Substitutions in an antibody against a bacteriocin immunity protein

The target is the bacteriocin immunity protein from Companilactobacillus.

Target sequence: MKLNDNSEAKKVLSELYTDMNNAENVDTDGYCKELILSTYNLLDENYSLTHLFGKLKEDKKVLKALDGMGSGEDYMQKIDWMSHNPGFTVE

Starting Fv, with heavy (HC) and light (LC) chains each numbered sequentially: VH: QVQLVQSGAEVKKPGASVKVSCKVSGYSIYPRAIHWVRQAPGKGLEWMGGFESLVDEEIYAQKFQGRVTMTEDTSTDTAYMELSSLRSEDTAVYYCATRHYGLTPNSYLDPWGQGTLVTVSS VL: QSVVTQPPSVSAAPGQKVTISCSGSSSNIGDNAVSWYQQLPGTAPKLLIYDNNKRPSGIPDRFSGSKSGTSATLGITGLQTGDEADYYCGTYDSSLGGWVFGGGTKLTVL

Here is the predicted structure of the unmutated complex.
Amino acid sequence: MKLNDNSEAKKVLSELYTDMNNAENVDTDGYCKELILSTYNLLDENYSLTHLFGKLKEDKKVLKALDGMGSGEDYMQKIDWMSHNPGFTVE
Amino acid sequence: QVQLVQSGAEVKKPGASVKVSCKVSGYSIYPRAIHWVRQAPGKGLEWMGGFESLVDEEIYAQKFQGRVTMTEDTSTDTAYMELSSLRSEDTAVYYCATRHYGLTPNSYLDPWGQGTLVTVSS
Amino acid sequence: QSVVTQPPSVSAAPGQKVTISCSGSSSNIGDNAVSWYQQLPGTAPKLLIYDNNKRPSGIPDRFSGSKSGTSATLGITGLQTGDEADYYCGTYDSSLGGWVFGGGTKLTVL
Repeated sequence: MKLNDNSEAKKVLSELYTDMNNAENVDTDGYCKELILSTYNLLDENYSLTHLFGKLKEDKKVLKALDGMGSGEDYMQKIDWMSHNPGFTVE
Repeated sequence: QVQLVQSGAEVKKPGASVKVSCKVSGYSIYPRAIHWVRQAPGKGLEWMGGFESLVDEEIYAQKFQGRVTMTEDTSTDTAYMELSSLRSEDTAVYYCATRHYGLTPNSYLDPWGQGTLVTVSS
Repeated sequence: QSVVTQPPSVSAAPGQKVTISCSGSSSNIGDNAVSWYQQLPGTAPKLLIYDNNKRPSGIPDRFSGSKSGTSATLGITGLQTGDEADYYCGTYDSSLGGWVFGGGTKLTVL
């Protein structure tokens, strides 16, 4: 049985949620954190990983929040990878 | 604060369609979702489906597949549920509700609209 | 019949305690968080408990929730006549690919 690749995607989202929640003056209205939570749950409901992460990558508020974070570039690279990996599915 | 206000009661004949609206105020629907639950007189809650705004995709309970369409207009923060080929057993109160999410796989419905009575009679 | 079951009714006197059970399977209650809804006569359902045991703001602590295995329980202490309502548990079911509600429990305060 292959490992469900959603496990790594959910780990990235959980870590991003935590880091964004702890970052000073980042996502103060909570919009990006809400989007992360929706993404996290929809992965468990078999929605497309690449589509979900494409939505994150495209979101201007997410991009602004990542700019305000010390780890923001690392997260953008992870999000970009997840959005373009079409073989990253459950078999 | 956050409110879901639904369109008014409707009386329909068998075979007709009904479209119920659900206006969200106090926040944007995106990236949350609006789900629809109905309740026939004297009966329990029955989930019909929802529209997941994040992915622009609907999800329908199998029972309603082929008869229901759930949509949203994010420019007006209004969700819609249309049920076609109405039968007398479709007489019910139709609720919209906002789906919330958490980091553990969980979600819940809060808040709820006031409900829309749809009566189907000959 | 719902894939998640509840007793159809429970009753107790004012001031007493009741519990309302919600029984399911690994694909619903086992793997997913449970929420509870109160429906007073003639009104929309209202969220009472989320994430198995958390209360939204404004819900008094005499309402409690718990989950064990594939079963969930709503507890109500210090019963008041205003607690007469229908109570529903709700959760996601991964096997059905959607939401499910228990059949509901009518609470009567005698």

All structures and binding changes here are computed predictions, not measurements.

1. Q: HC P31 touches target Y31, E34 and L35 and makes a backbone hydrogen bond to S38. HC L103 lies against target Y17 and L37, and HC P105 against target D44. Judge the HC P31D, L103V, P105I design: does predicted binding drop?
A: Yes, it drops sharply, and the starting design remains the baseline. No reliable pose emerges, so contacts cannot explain the loss, though the new aspartate may repel target E34.

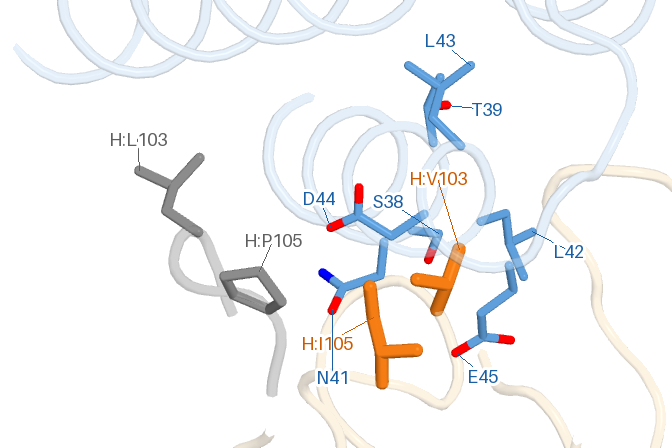
HC L103V and P105I overlaid on the earlier pose near target N41 and D44, with old side chains gray, new ones orange and target residues blue. Here and below, any dashes link polar atoms that lie close in one sampled model; the discussion ignores those that don't recur across predictions.

2. Q: HC E52 touches target L42, close to the like-charged E45. HC Y101 meets target L37, S38 and N41, and HC L103 meets target Y17 and L37. Could you tell me whether HC E52I, Y101N and L103F improve affinity?
A: Yes, predicted affinity improves greatly, and this becomes the baseline. HC I52 keeps the contact with target L42, HC N101 hydrogen-bonds to target E34 and S38, and HC F103 adds target S14 and Y40. Less repulsion, better polar pairing and broader aromatic packing may all contribute.

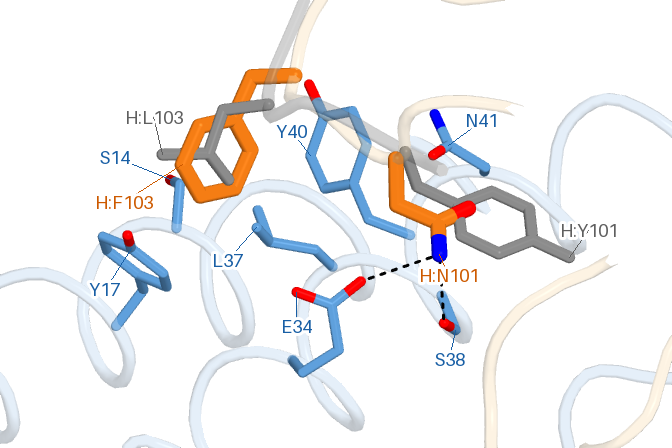
HC Y101N and L103F with target S14, Y17, E34, L37, S38 and Y40.

3. Q: The HC G102 backbone hydrogen-bonds to target N41, which HC T104 only grazes, and HC S107 has no lasting contact. Would the HC G102R, T104V, S107R design bind less well than the baseline?
A: Yes, it is predicted to bind much less well. HC R102 keeps the backbone bond, HC V104 brushes target Y40 and N41, and HC R107 forms a salt bridge with target E45. HC N101 loses its bond to target E34. Two arginines may strain this loop, CDR-H3, but the contacts hardly explain so large a loss.

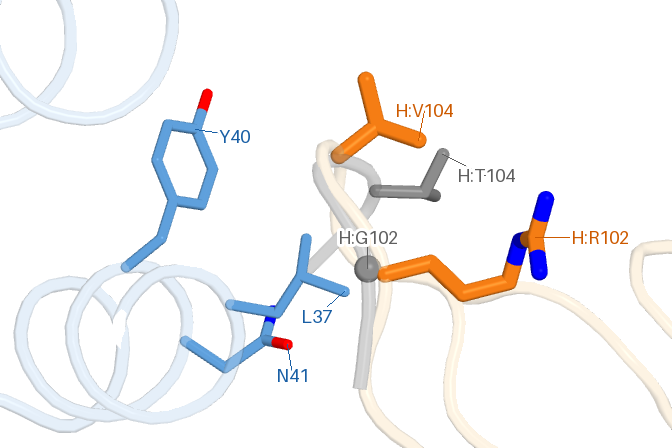
HC G102R and T104V beside target L37, Y40 and N41.

4. Q: HC P31 rests on target E34, L35 and S38. HC N101 hydrogen-bonds to target E34 and S38, and HC G102 to target N41. How would HC P31A, N101Y and G102D change the interaction?
A: They would be expected to weaken it. HC A31 touches target Y31 and E34, and HC D102 keeps the backbone bond. HC Y101 lies against target L37, S38 and N41 without the asparagine's hydrogen bonds, which may be part of the cost.

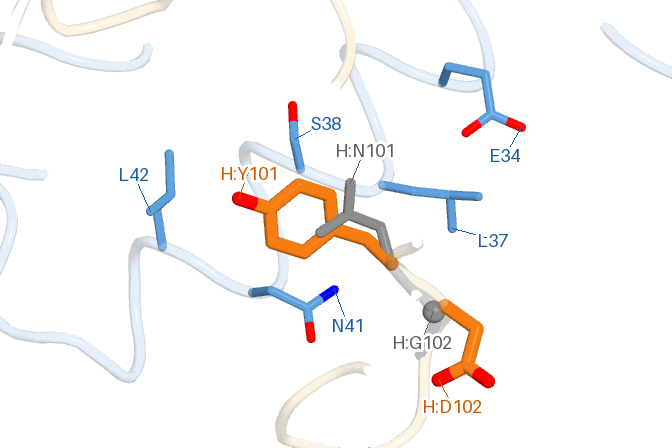
HC N101Y and G102D near target E34, L37, S38 and N41.

5. Q: HC R32 forms a salt bridge with target E34, and HC N101 hydrogen-bonds to target E34 and S38. Judge the HC R32D, N101Y design: does predicted binding drop?
A: Yes, it drops steeply. The model cannot place the antibody with confidence, so the new contacts are unknown. Plausibly, target E34 loses two partners and faces a negative charge instead.

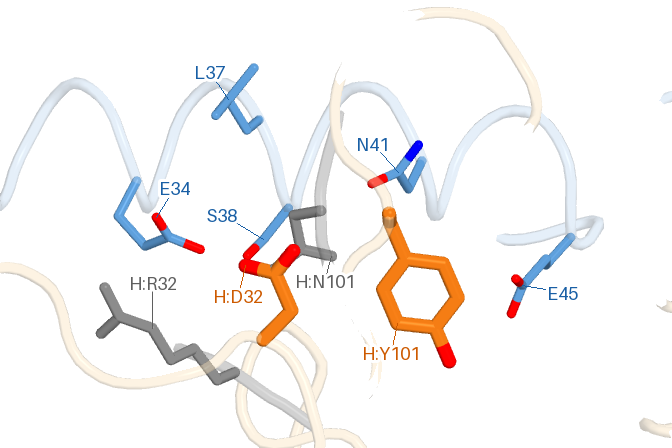
HC R32D and N101Y superimposed on the earlier pose, with target E34, S38 and N41.

6. Q: HC N101 hydrogen-bonds to target E34 and S38, while HC F103 sits against target S14, Y17, L37 and Y40. Can you say whether HC N101Q and F103W improve affinity?
A: No, predicted affinity drops. HC W103 touches the same four residues. HC Q101 bonds to both the side chain and backbone of target E34, but gives up the bond to target S38 and the contact with L37. Both replacements are larger and may fit less neatly despite their similar chemistry.

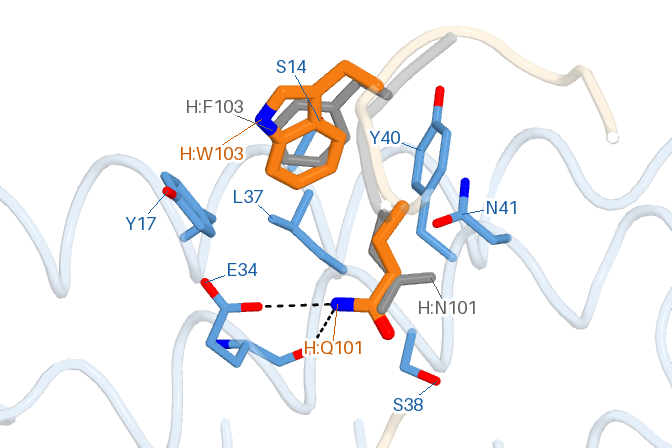
HC N101Q and F103W among target Y17, E34, L37, S38 and Y40.

7. Q: HC L54 lies along target L35, S38 and L42, and HC F103 covers target S14, Y17, L37 and Y40. Would the HC L54I, F103M design bind less well than the baseline?
A: Yes, far less well in the model. Both positions keep their partners, HC I54 adds target K55, and HC M103 gains a backbone hydrogen bond to target Y40. The contacts do not account for the loss; the shape of the ring or the leucine may matter.

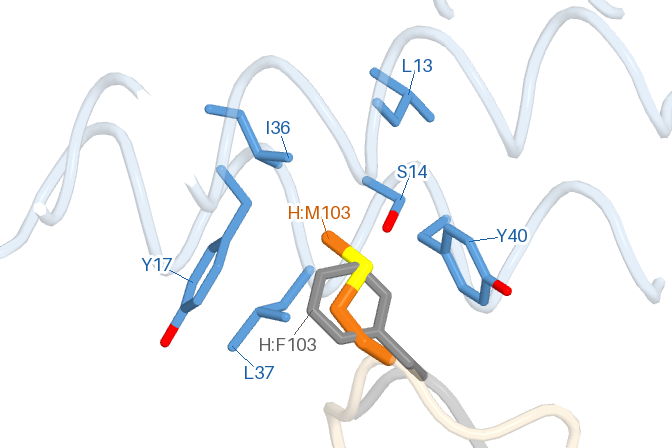
HC F103M with target S14, Y17, L37 and Y40.

8. Q: HC N101 bonds to target E34 and S38, and HC F103 contacts target S14, Y17, L37 and Y40. How would HC N101Y and F103L, which restore the starting residues, change the interaction?
A: They are predicted to weaken it greatly. HC Y101 touches target S38, N41 and L42 without hydrogen bonds. HC L103 loses target S14, though its backbone bonds to target Y40. Since HC I52 stays, this design shows the value of the asparagine and phenylalanine as a pair, without separating them.

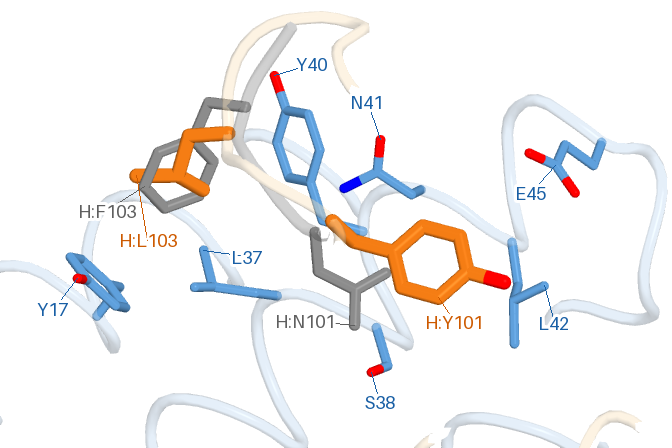
HC N101Y and F103L facing target Y17, L37, S38, Y40, N41 and L42.

9. Q: HC V55 touches target Y47 and H51, HC N106 skims target E45, and HC S107 has no regular partner. Judge the HC V55P, N106S, S107P design: does predicted binding drop?
A: Yes, it falls a long way. There is no dependable pose from which to read contacts. Proline restricts the backbone, so adding one to both CDR-H2 and CDR-H3 may distort these loops.

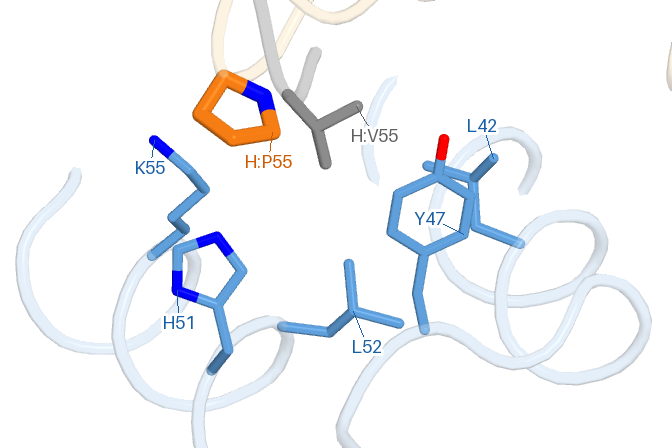
HC V55P placed on the earlier pose near target L42, Y47 and H51.

10. Q: HC V55 rests against target Y47 and H51, while LC Y92 makes no consistent contact in the baseline. Could you tell me whether HC V55I and LC Y92R improve affinity?
A: Yes, predicted affinity improves, and both substitutions join the baseline. HC I55 keeps the same partners, LC R92 forms a salt bridge with target E45, and HC I52 now reaches target Y47. The added charge pair, fuller hydrophobic packing or both could be responsible.

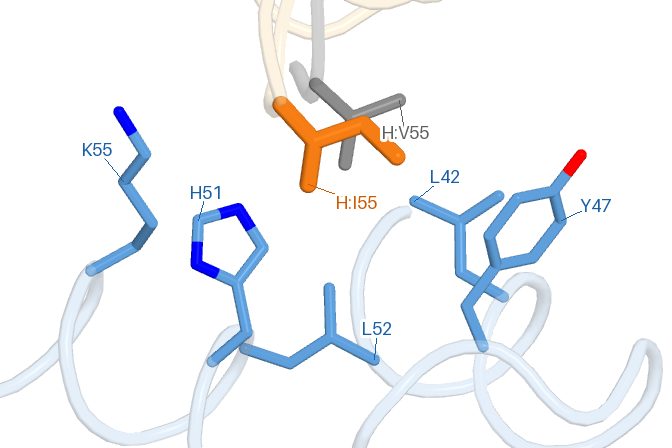
HC V55I beside target L42, Y47 and H51.

11. Q: HC P31 contacts target E34, L35 and S38, and HC N101 hydrogen-bonds to target E34 and S38. Would the HC P31T, N101Y design bind less well than the baseline?
A: Yes, its computed binding is much weaker. HC T31 trades target S38 for Y31, HC Y101 packs without hydrogen bonds, and HC L54 loses target S38 and L42. The antibody seems to sit less snugly along this target helix.

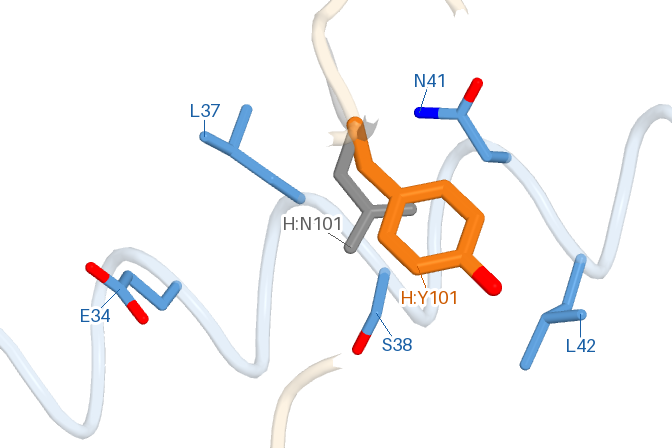
HC N101Y with target E34, L37, S38 and N41.

12. Q: HC L54 touches target L35, S38, L42 and K55, and HC F103 touches target S14, Y17, L37 and Y40. How would HC L54I and F103L change the interaction?
A: They would weaken it markedly, the model predicts. HC I54 loses target K55, and HC P31 loses target S38. HC L103 keeps all four partners and adds a backbone bond to target Y40. As in design 7, altered branching or the missing ring may spoil the fit.

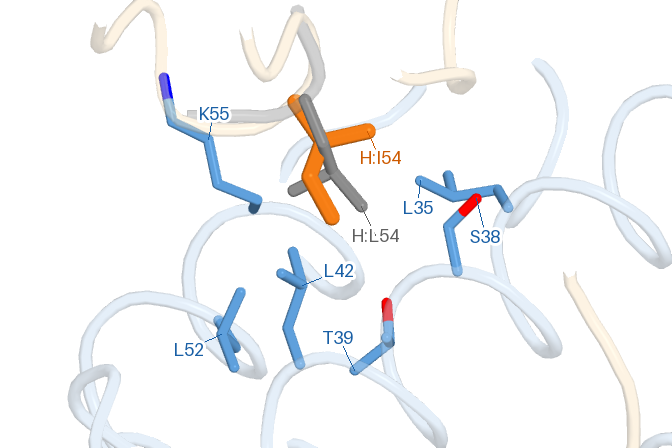
HC L54I among target L35, S38, L42 and K55.

13. Q: HC R99 forms a salt bridge with target E45, and the HC G102 backbone bonds to target N41. Judge the HC R99K, G102Q design: does predicted binding drop?
A: No, it holds about steady, and the baseline is unchanged. Both interactions survive, probably because lysine keeps the charge and a backbone bond needs no particular side chain. HC N101 loses its bond to target E34, so that loss alone is unlikely to explain design 3.

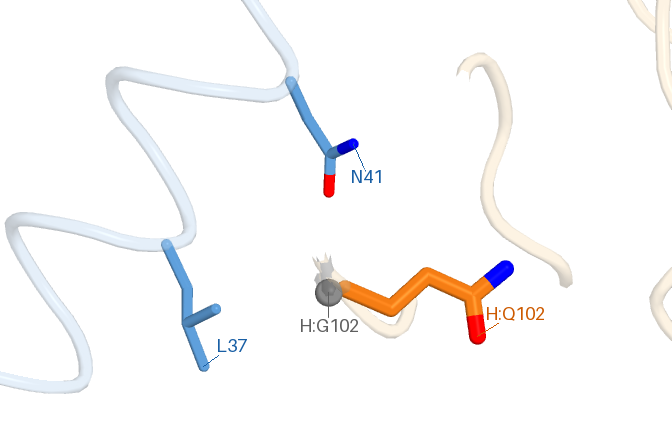
HC G102Q next to target L37 and N41.

14. Q: In CDR-H1, HC Y30 leans on target Y31 and L35, and HC P31 on target E34, L35 and S38. Can you say whether HC Y30F and P31L improve affinity?
A: No, modelled affinity drops. HC F30 loses target L35, HC L31 exchanges target S38 for Y31, and HC L54 also loses target S38. The proline may help seat this loop, though either substitution could carry the cost.

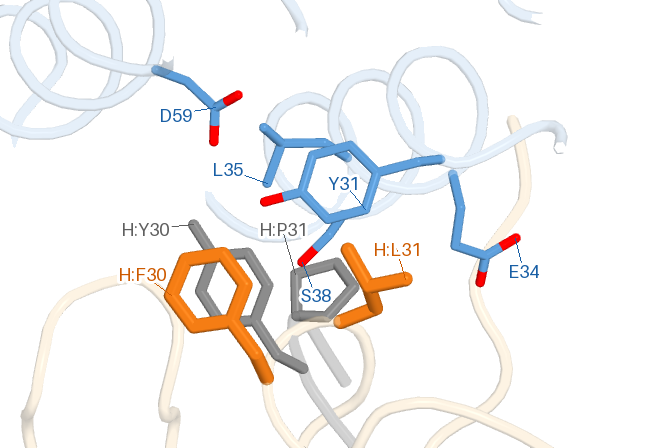
HC Y30F and P31L near target Y31, E34, L35 and S38.

15. Q: HC I52 meets target L42 and Y47, and HC F103 meets target S14, Y17, L37 and Y40. Would the HC I52L, F103R design bind less well than the baseline?
A: Yes, it is expected to bind far less well. HC L52 loses target L42, which HC I55 picks up. HC R103 hydrogen-bonds to target S14 and T18, and its packing against target Y40 gives way to a backbone bond. The new bonds may not repay the cost of putting a charge on a largely hydrophobic patch.

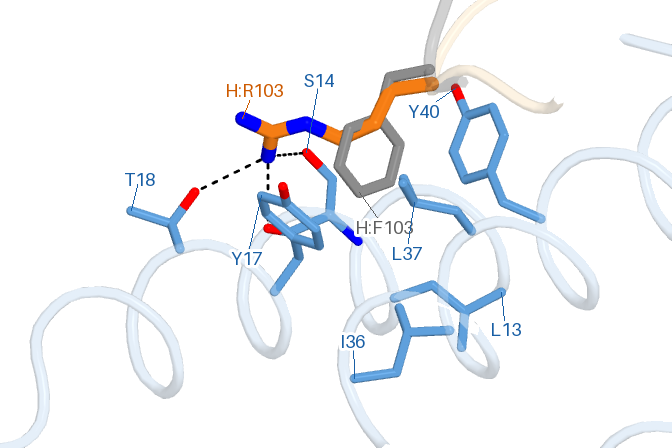
HC F103R with target S14, Y17, T18, L37 and Y40.

16. Q: HC P31 sits on target E34, L35 and S38, and HC R99 pairs with target E45. How would HC P31M and R99N change the interaction?
A: They are predicted to weaken it severely. The pose is too uncertain to show why, but losing the rigid proline and the positive charge facing target E45 are both plausible causes.

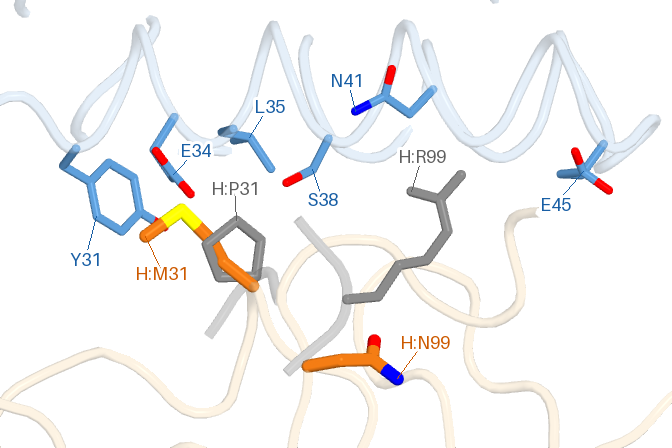
HC P31M and R99N laid over the earlier pose, with target E34, L35, S38 and E45.

The best overall is design 10, which carries HC E52I, V55I, Y101N and L103F with LC Y92R. It is predicted to bind far better than the starting design, and its modelled interface is moderately confident.

Final sequence: VH: QVQLVQSGAEVKKPGASVKVSCKVSGYSIYPRAIHWVRQAPGKGLEWMGGFISLIDEEIYAQKFQGRVTMTEDTSTDTAYMELSSLRSEDTAVYYCATRHNGFTPNSYLDPWGQGTLVTVSS VL: QSVVTQPPSVSAAPGQKVTISCSGSSSNIGDNAVSWYQQLPGTAPKLLIYDNNKRPSGIPDRFSGSKSGTSATLGITGLQTGDEADYYCGTRDSSLGGWVFGGGTKLTVL

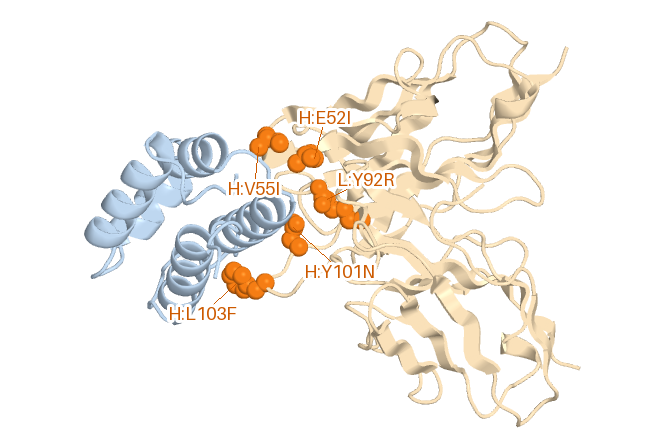
The final complex, with the target pale blue, the antibody pale orange and side chains that differ from the start as orange spheres.

The predictions favor hydrophobic packing combined with well-placed polar partners, although every substitution is tested alongside others, so individual preferences are inferred. Phenylalanine at HC 103 suits the patch of target S14, Y17, L37 and Y40, and a compact asparagine at HC 101 hydrogen-bonds to target E34 and S38. Aliphatic HC I52, L54 and I55 cover target L35, L42, Y47 and H51, while HC Y30 and P31 rest around target L35.

The modelled interface also favors positive charges opposite the target's glutamates: HC R32 for target E34, and HC R99 and LC R92 for target E45. Lysine at HC 99 is tolerated together with glutamine at HC 102, whose backbone holds target N41.

The predictions argue against acidic residues near those glutamates, tyrosine at HC 101, and replacing HC P31, L54 or F103. Designs that add prolines to CDR-H2 and CDR-H3, or arginines to CDR-H3, also fare poorly. Against this target, a gained hydrogen bond or salt bridge does not by itself ensure stronger predicted binding.